Designing a minibinder against a bacterial L,D-transpeptidase domain

A tyrosine in one of the target's loops meets several side chains of the binder's first helix. The target is a bacterial L,D-TPase catalytic domain-containing protein, and the binder is a helical miniprotein of 83 residues. All structures and outcomes here are computed predictions, untested by experiment.

Target sequence: MKSAVDLIKKQAPLQVNQALLAKISPDDIHLIVSLAKQRAYLMVGEEIVIDSPISSGKRGHSSPSGSTHVMEKDPNHYSSLYGDFVDSSGRIVRAGVSMHIDAAPSGTHFQGAAMKWFMRLTGDGVGMHVGILPGYPASHGCIRMPSDGAKLFYDHVKVGTPVEVEPAS

Starting binder: MEDIDNLSEEELEELAKERAEFLLVMFKLVKREAKELKKKGMSEEEVFEKIWGELSPELKNKVMPHELDNIRASVKEIIKEVF

Co-folded model of the target and the binder:
Amino acid sequence: MKSAVDLIKKQAPLQVNQALLAKISPDDIHLIVSLAKQRAYLMVGEEIVIDSPISSGKRGHSSPSGSTHVMEKDPNHYSSLYGDFVDSSGRIVRAGVSMHIDAAPSGTHFQGAAMKWFMRLTGDGVGMHVGILPGYPASHGCIRMPSDGAKLFYDHVKVGTPVEVEPAS
Amino acid sequence: MEDIDNLSEEELEELAKERAEFLLVMFKLVKREAKELKKKGMSEEEVFEKIWGELSPELKNKVMPHELDNIRASVKEIIKEVF
């Protein structure tokens, strides 16, 4: 990895079938998450409407496979517990902190991380949401999506939308 | 029903570690790139405009606006430290 921008850019783009997208209803769709391909699919019948890149759980923290459904949705989930400490100029002084564990350095305050367009898949907290995608499975179990993909899924799913998480192998 | 903020202390620690590792690597790459561009004779302002100009469009769709602002401020300070 040669540059900061190369760290961010490594996935195939979001693909959208605009004609199908214009016709679908939330009652008619289901999701397929392919851990092997690192893609999430919004489906109607056998047709792919949206094909989004994802980053799922890393080795030792694999995202769970199997049949589930969208259990809840939260469009603007700001964590009160997880984020960064920032100074008065907005500079990140200490990244990746927990408010229950970490003490704020002098002159800093907590800034919560956003879990935008959150779609819960399991009772133990695995969900789909906006996150940074390094091009490989890198999360602690949640399924990270680009902002445009996450919003499109979010706008079209409902609580109860069926989800199949296909295993990595 | 638990939400993301009801994660156990151990789960929060792992999420915090993942975020810290990602941002730390990104900031180290910014610093390395800034040093190389300075060596080629670019000014502090030129270096910031080049690095942030390339980085910000890629981040804009992946973070909230306030997170983008925080990262921008951090990148600016890192580059300032190089000069």

That tyrosine is target Y82. Each candidate edits the working design, the best binder so far, so edited positions always belong to the binder.

1. What does A16V/K62Q do? A16 in helix 1 rests against target Y82, G96 and V97, and K62 in helix 2 against target I8. Result: Computed binding goes up, and both edits are kept. V16 trades target Y82 for S98, while Q62 hydrogen-bonds to the backbone of target I8 and L133 and touches I132. Its amide may tie these separate segments together, though valine could also contribute.

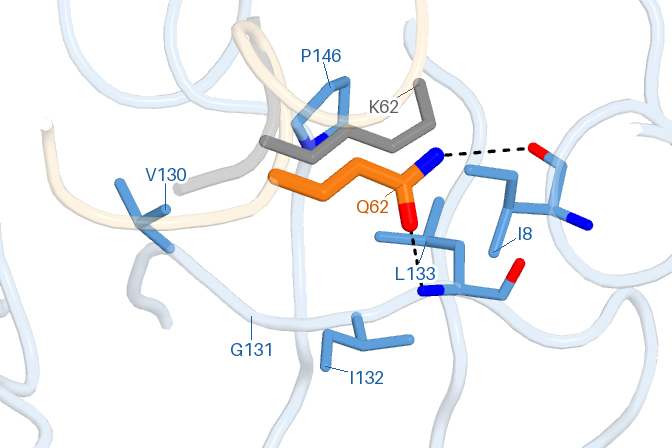
K62Q beside target I8, I132 and L133, with the old side chain gray, the new one orange and target residues blue. Each close-up shows one of several predicted models, with close polar atoms joined by dashes; the text counts only contacts that most of the models share.

2. How does L29S/N70Y fare? L29 touches target S3, A4 and L7; N70, in helix 3, touches target V86 and I92 and hydrogen-bonds to the G90 backbone. Result: A predicted gain, and both edits carry forward. S29 retains only target A4, and Y70 lies against target I92 and A95. An aromatic ring plausibly suits that nonpolar patch, but neither edit is tested alone.

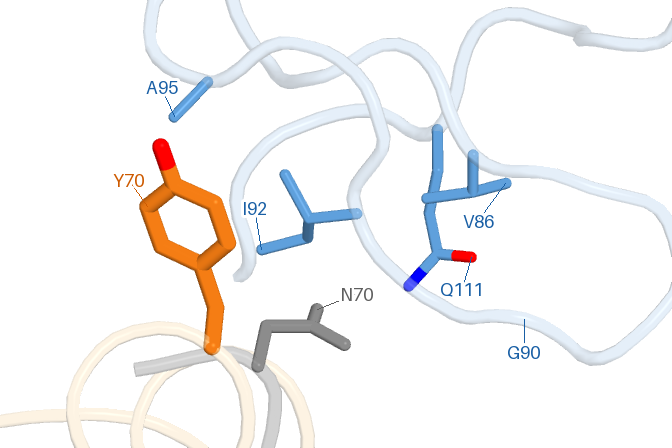
N70Y among target V86, G90, I92 and A95.

3. What about E9D/N61K? E9 grazes target I101, while N61 in helix 2 touches target P146 and hydrogen-bonds to S147 and D148. Result: Predicted binding is weaker, so the working design stands. D9 skims target H100 and I101. K61 still holds target S147 through its backbone but loses P146 and D148, suggesting that lysine cannot replace the short amide, even near an acid.

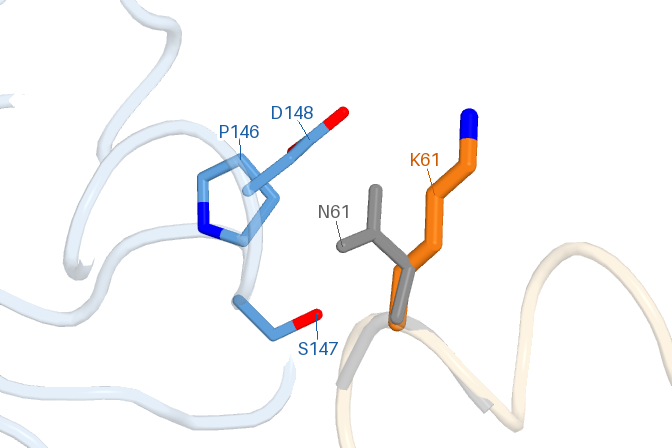
N61K beside target P146, S147 and D148.

4. What follows from M1Y/L15Y? The backbone of binder M1 hydrogen-bonds to target H129, and L15 sits against target Y82 and H140. Result: A large predicted loss, and both are dropped. The backbone of Y1 bonds to target H77 instead, Y15 keeps the same partners, and binder Q62 loses its packing against target L133. These small changes do not readily explain the drop.

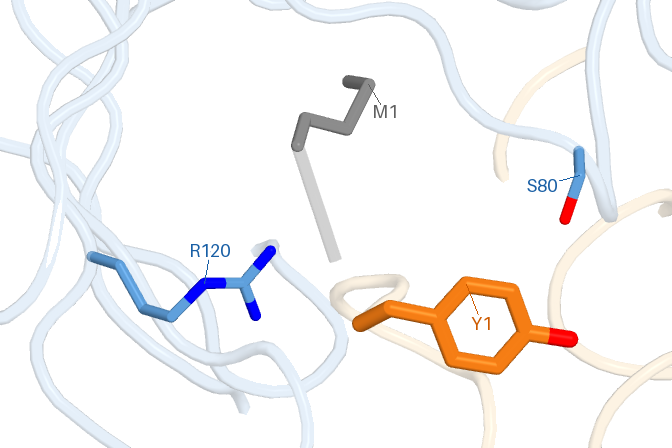
M1Y near target S80 and R120, with the old binder laid onto the new pose.

5. What if side chains shrink, with E33S/Q62A? E33 in helix 1 touches target S3 and hydrogen-bonds to the A4 backbone; Q62 bridges target I8 and L133. Result: Computed binding falls sharply, and neither edit stays. The binder cannot be placed reliably, perhaps because the shorter side chains cannot reach the target backbone.

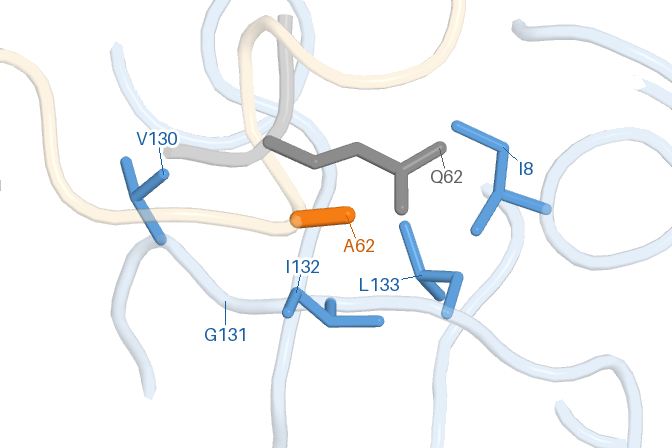
Q62A near target I8, I132 and L133, with the variant laid onto the earlier pose.

6. Where does D3E/N61V lead? D3, in the opening loop, touches target S79 and hydrogen-bonds to the S80 backbone; N61 bonds to target S147 and D148. Result: The pair is predicted to be very harmful and is discarded. No dependable pose emerges. Valine's side chain cannot hydrogen-bond, which offers one possible cause.

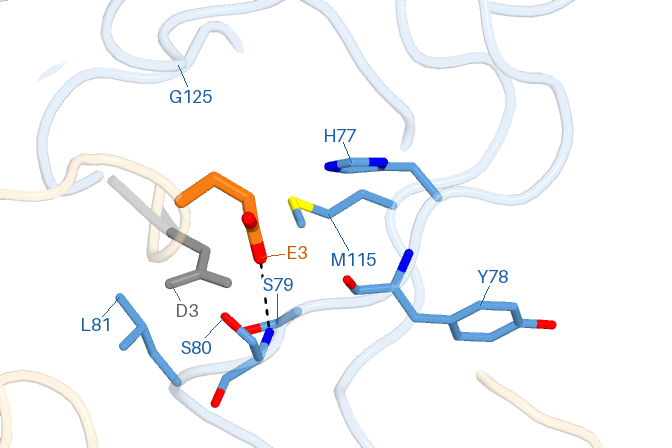
D3E near target S79, S80 and L81.

7. How do the nonpolar swaps L15M/V25L compare? In helix 1, L15 contacts target Y82 and H140, and V25 contacts target L7. Result: The modelled interaction gets stronger, and both join the working design. Each keeps its partners, and binder E14 now touches target H140. Flexible methionine or larger leucine may fit more snugly; the contacts cannot say which.

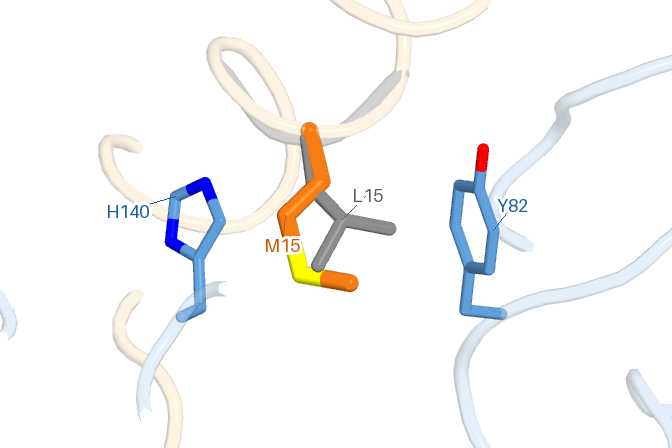
L15M beside target Y82 and H140.

8. What comes of I4L/R19N? I4 in the opening loop touches target V126, and R19 in helix 1 lies along target Y82 and G96. Result: Predicted binding is much weaker, and the pair is set aside. The binder shifts, with L4 brushing target G123 to G125 and N19 meeting target I132. Arginine's long side chain may have helped seat the helix.

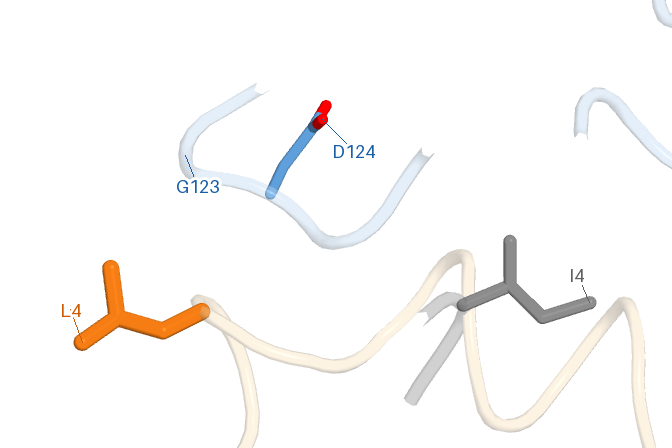
I4L near target G123 and D124, with the old binder laid onto the new pose.

9. And E2D/Q62M? E2 only skims target G125, while Q62 bonds to the backbone of target I8 and L133. Result: Computed binding goes down steeply, so neither is kept. The binder moves, and D2 has no lasting contact. M62 touches target I132 without the hydrogen bonds, suggesting that similar size cannot substitute for an amide.

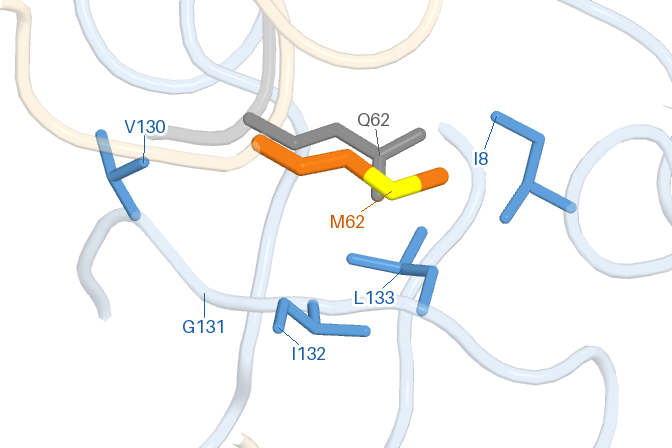
Q62M beside target I8, I132 and L133.

10. What happens with E11M/E67D? E11 in helix 1 hydrogen-bonds to target H61, and E67 in helix 3 sits near the likewise negative target D84. Result: A predicted loss leaves the working design unchanged. In a shifted pose, M11 meets target G125, V126, H140 and C142, while D67 stays near target D84. The new packing may not repay the lost polar contact.

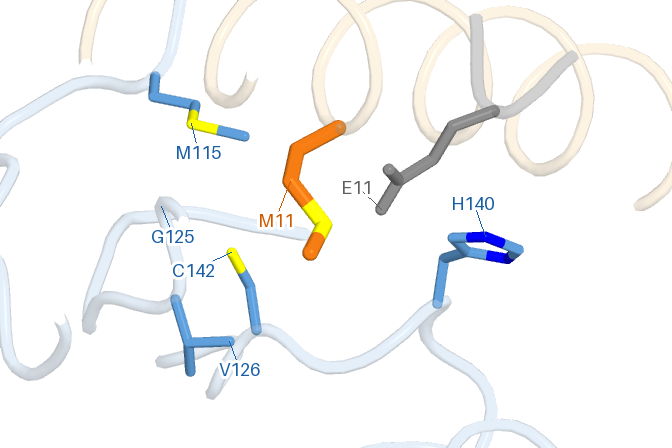
E11M near target V126, H140 and C142, with the old binder laid onto the new pose.

11. What is the effect of E9I/L68S? E9 in helix 1 grazes target H100 and I101; L68 in helix 3 has no consistent target partner. Result: The pair is predicted to be helpful and is adopted. I9 settles against target H100, while S68 still makes no lasting contact. Nonpolar packing on the histidine ring may help, though an indirect effect of serine remains possible.

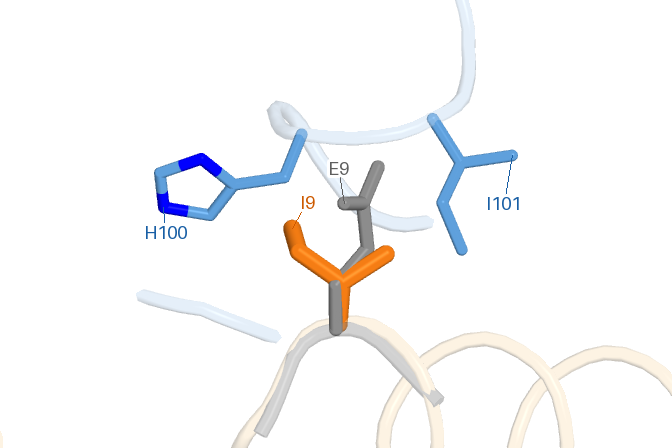
E9I beside target H100 and I101.

12. How about E2Q/D3E in the opening loop? E2 lightly touches target H77, and D3 now only brushes target S79, S80 and L81. Result: Predicted binding is essentially unchanged, so the working design stays. Q2 grazes target D124 and E3 contacts target C142. This apparent tolerance points to N61V as the likelier problem in candidate 6.

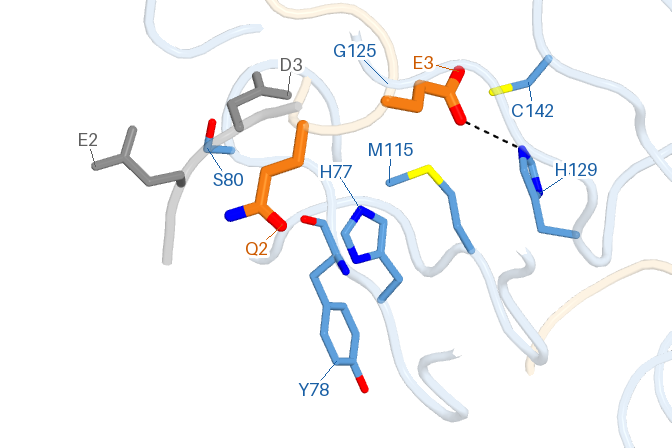
E2Q/D3E near target H77, S80 and C142, with the old binder laid onto the new pose.

13. What does E33N/Q62W bring? E33 hydrogen-bonds to the target backbone at A4, and Q62 at target I8 and L133. Result: The modelled interaction gets far weaker, and both are rejected. The binder's placement is uncertain. Tryptophan probably cannot reproduce glutamine's bridge, and asparagine may fall short of target A4.

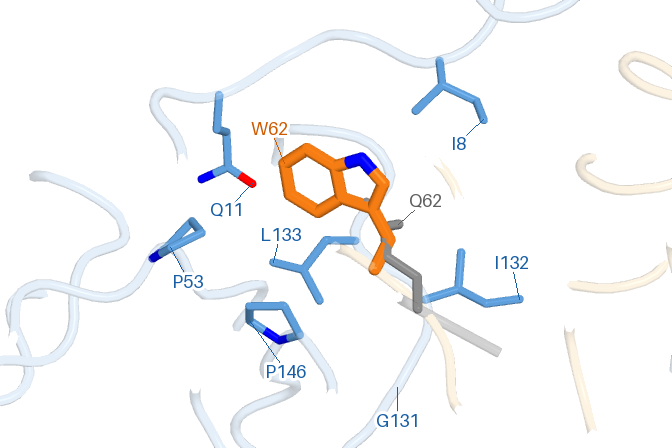
Q62W among target I8, I132, L133 and P146.

14. How does E18S/Q62L turn out? E18 in helix 1 forms a salt bridge with target K58 and a hydrogen bond with H140; Q62 links target I8 and L133. Result: A heavy predicted loss, and neither carries forward. No trustworthy pose appears. Serine lacks the charge and leucine the amide, so either could be responsible.

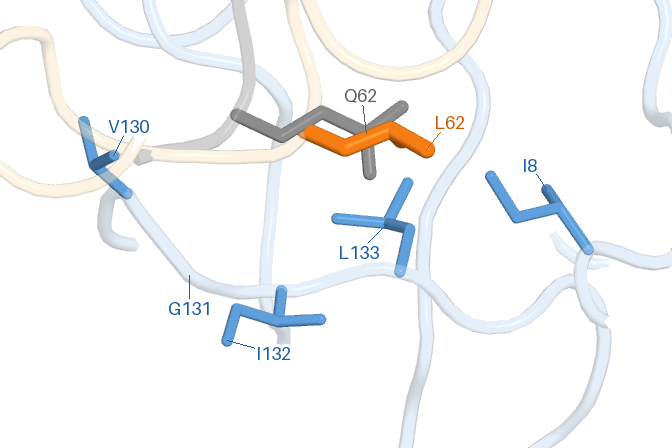
Q62L beside target I8, I132 and L133.

15. What of E14R/E33M? E14 in helix 1 pairs with target K58, hydrogen-bonds to H61 and touches H140; E33 holds target S3 and A4. Result: Computed binding drops greatly, and the edits are left behind. The binder finds no reliable position. Arginine may repel target K58, and methionine cannot be expected to keep the hydrogen bond to target A4.

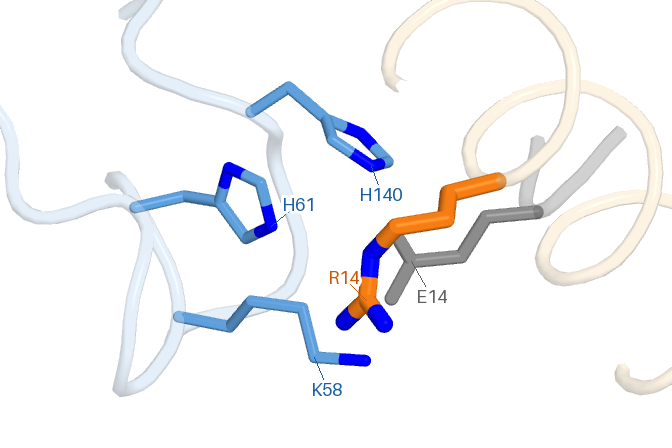
E14R beside target K58, H61 and H140.

16. What changes with D3E/Y70P? D3 skims target S79 to L81, and Y70 rests on target I92 and A95. Result: The pair is predicted to be strongly harmful and is not kept. E3 grazes target H77 and Y78, P70 touches target V86 and I92, and binder I9 and E11 lose target H100 and H61, respectively. Since D3E is tolerated in candidate 12, proline is the likelier cause, perhaps by distorting helix 3.

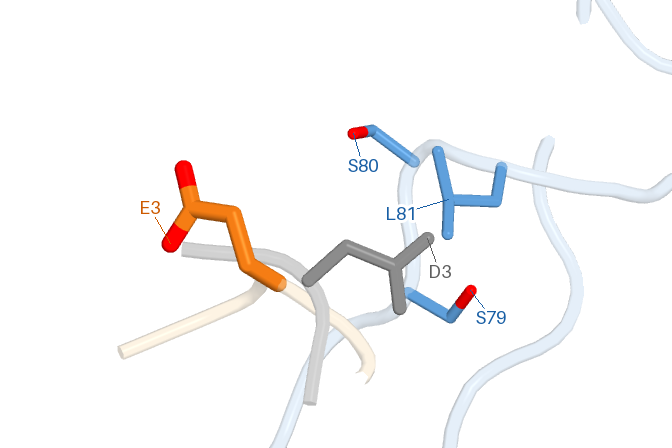
D3E beside target S79, S80 and L81.

17. What does N61Y/Q62V do to the grip of helix 2? N61 hydrogen-bonds to target S147 and D148, and Q62 to target I8 and L133. Result: Predicted binding is far weaker, and the working design stands. The pose is unresolved, plausibly because neither a bulky ring nor a small branched group reproduces the amides' bonds.

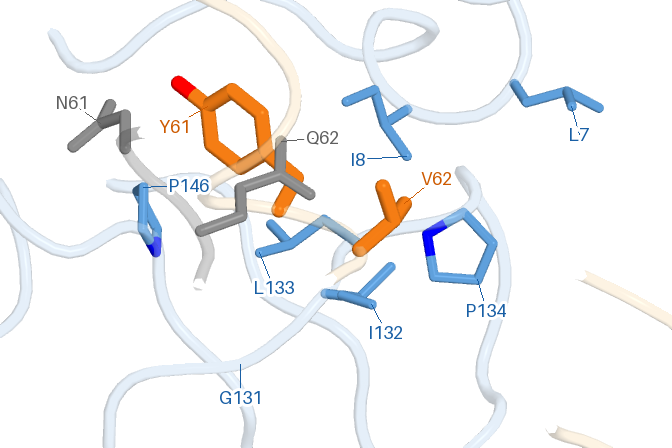
N61Y/Q62V near target I8, L133 and P146, with the variant laid onto the earlier pose.

The best design is candidate 11, which carries E9I/L15M/A16V/V25L/L29S/K62Q/L68S/N70Y and has far stronger predicted binding than the start.

Final binder: MEDIDNLSIEELEEMVKERAEFLLLMFKSVKREAKELKKKGMSEEEVFEKIWGELSPELKNQVMPHESDYIRASVKEIIKEVF

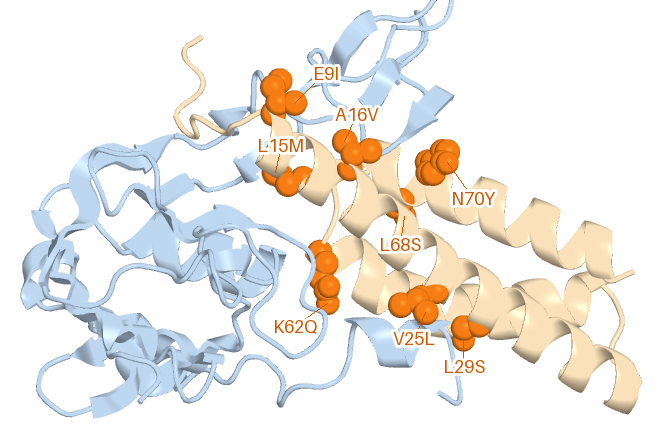
The final complex, with the target pale blue, the binder pale orange and side chains that differ from the start as orange spheres.

What, then, does this target want? The predictions favor amides at binder positions 61 and 62: asparagine for target S147 and D148, and glutamine for the backbone of target I8 and L133. They also favor acids along helix 1, with binder E11, E14 and E18 facing the target's K58, H61 and H140 cluster, and binder E33 reaching target A4.

Nonpolar packing supports these polar contacts. Binder I9 meets target H100, binder M15 and V16 meet target Y82, and binder Y70 covers target I92 and A95. Binder F22, M26, L55 and L59, never edited, lie against the target's N-terminal helix.

The predictions disfavor replacing either amide, removing or reversing those acidic charges, shortening binder R19, and putting proline at position 70; tyrosine at 15 is also suspect. Because every candidate pairs its edits, each single-position preference remains an inference.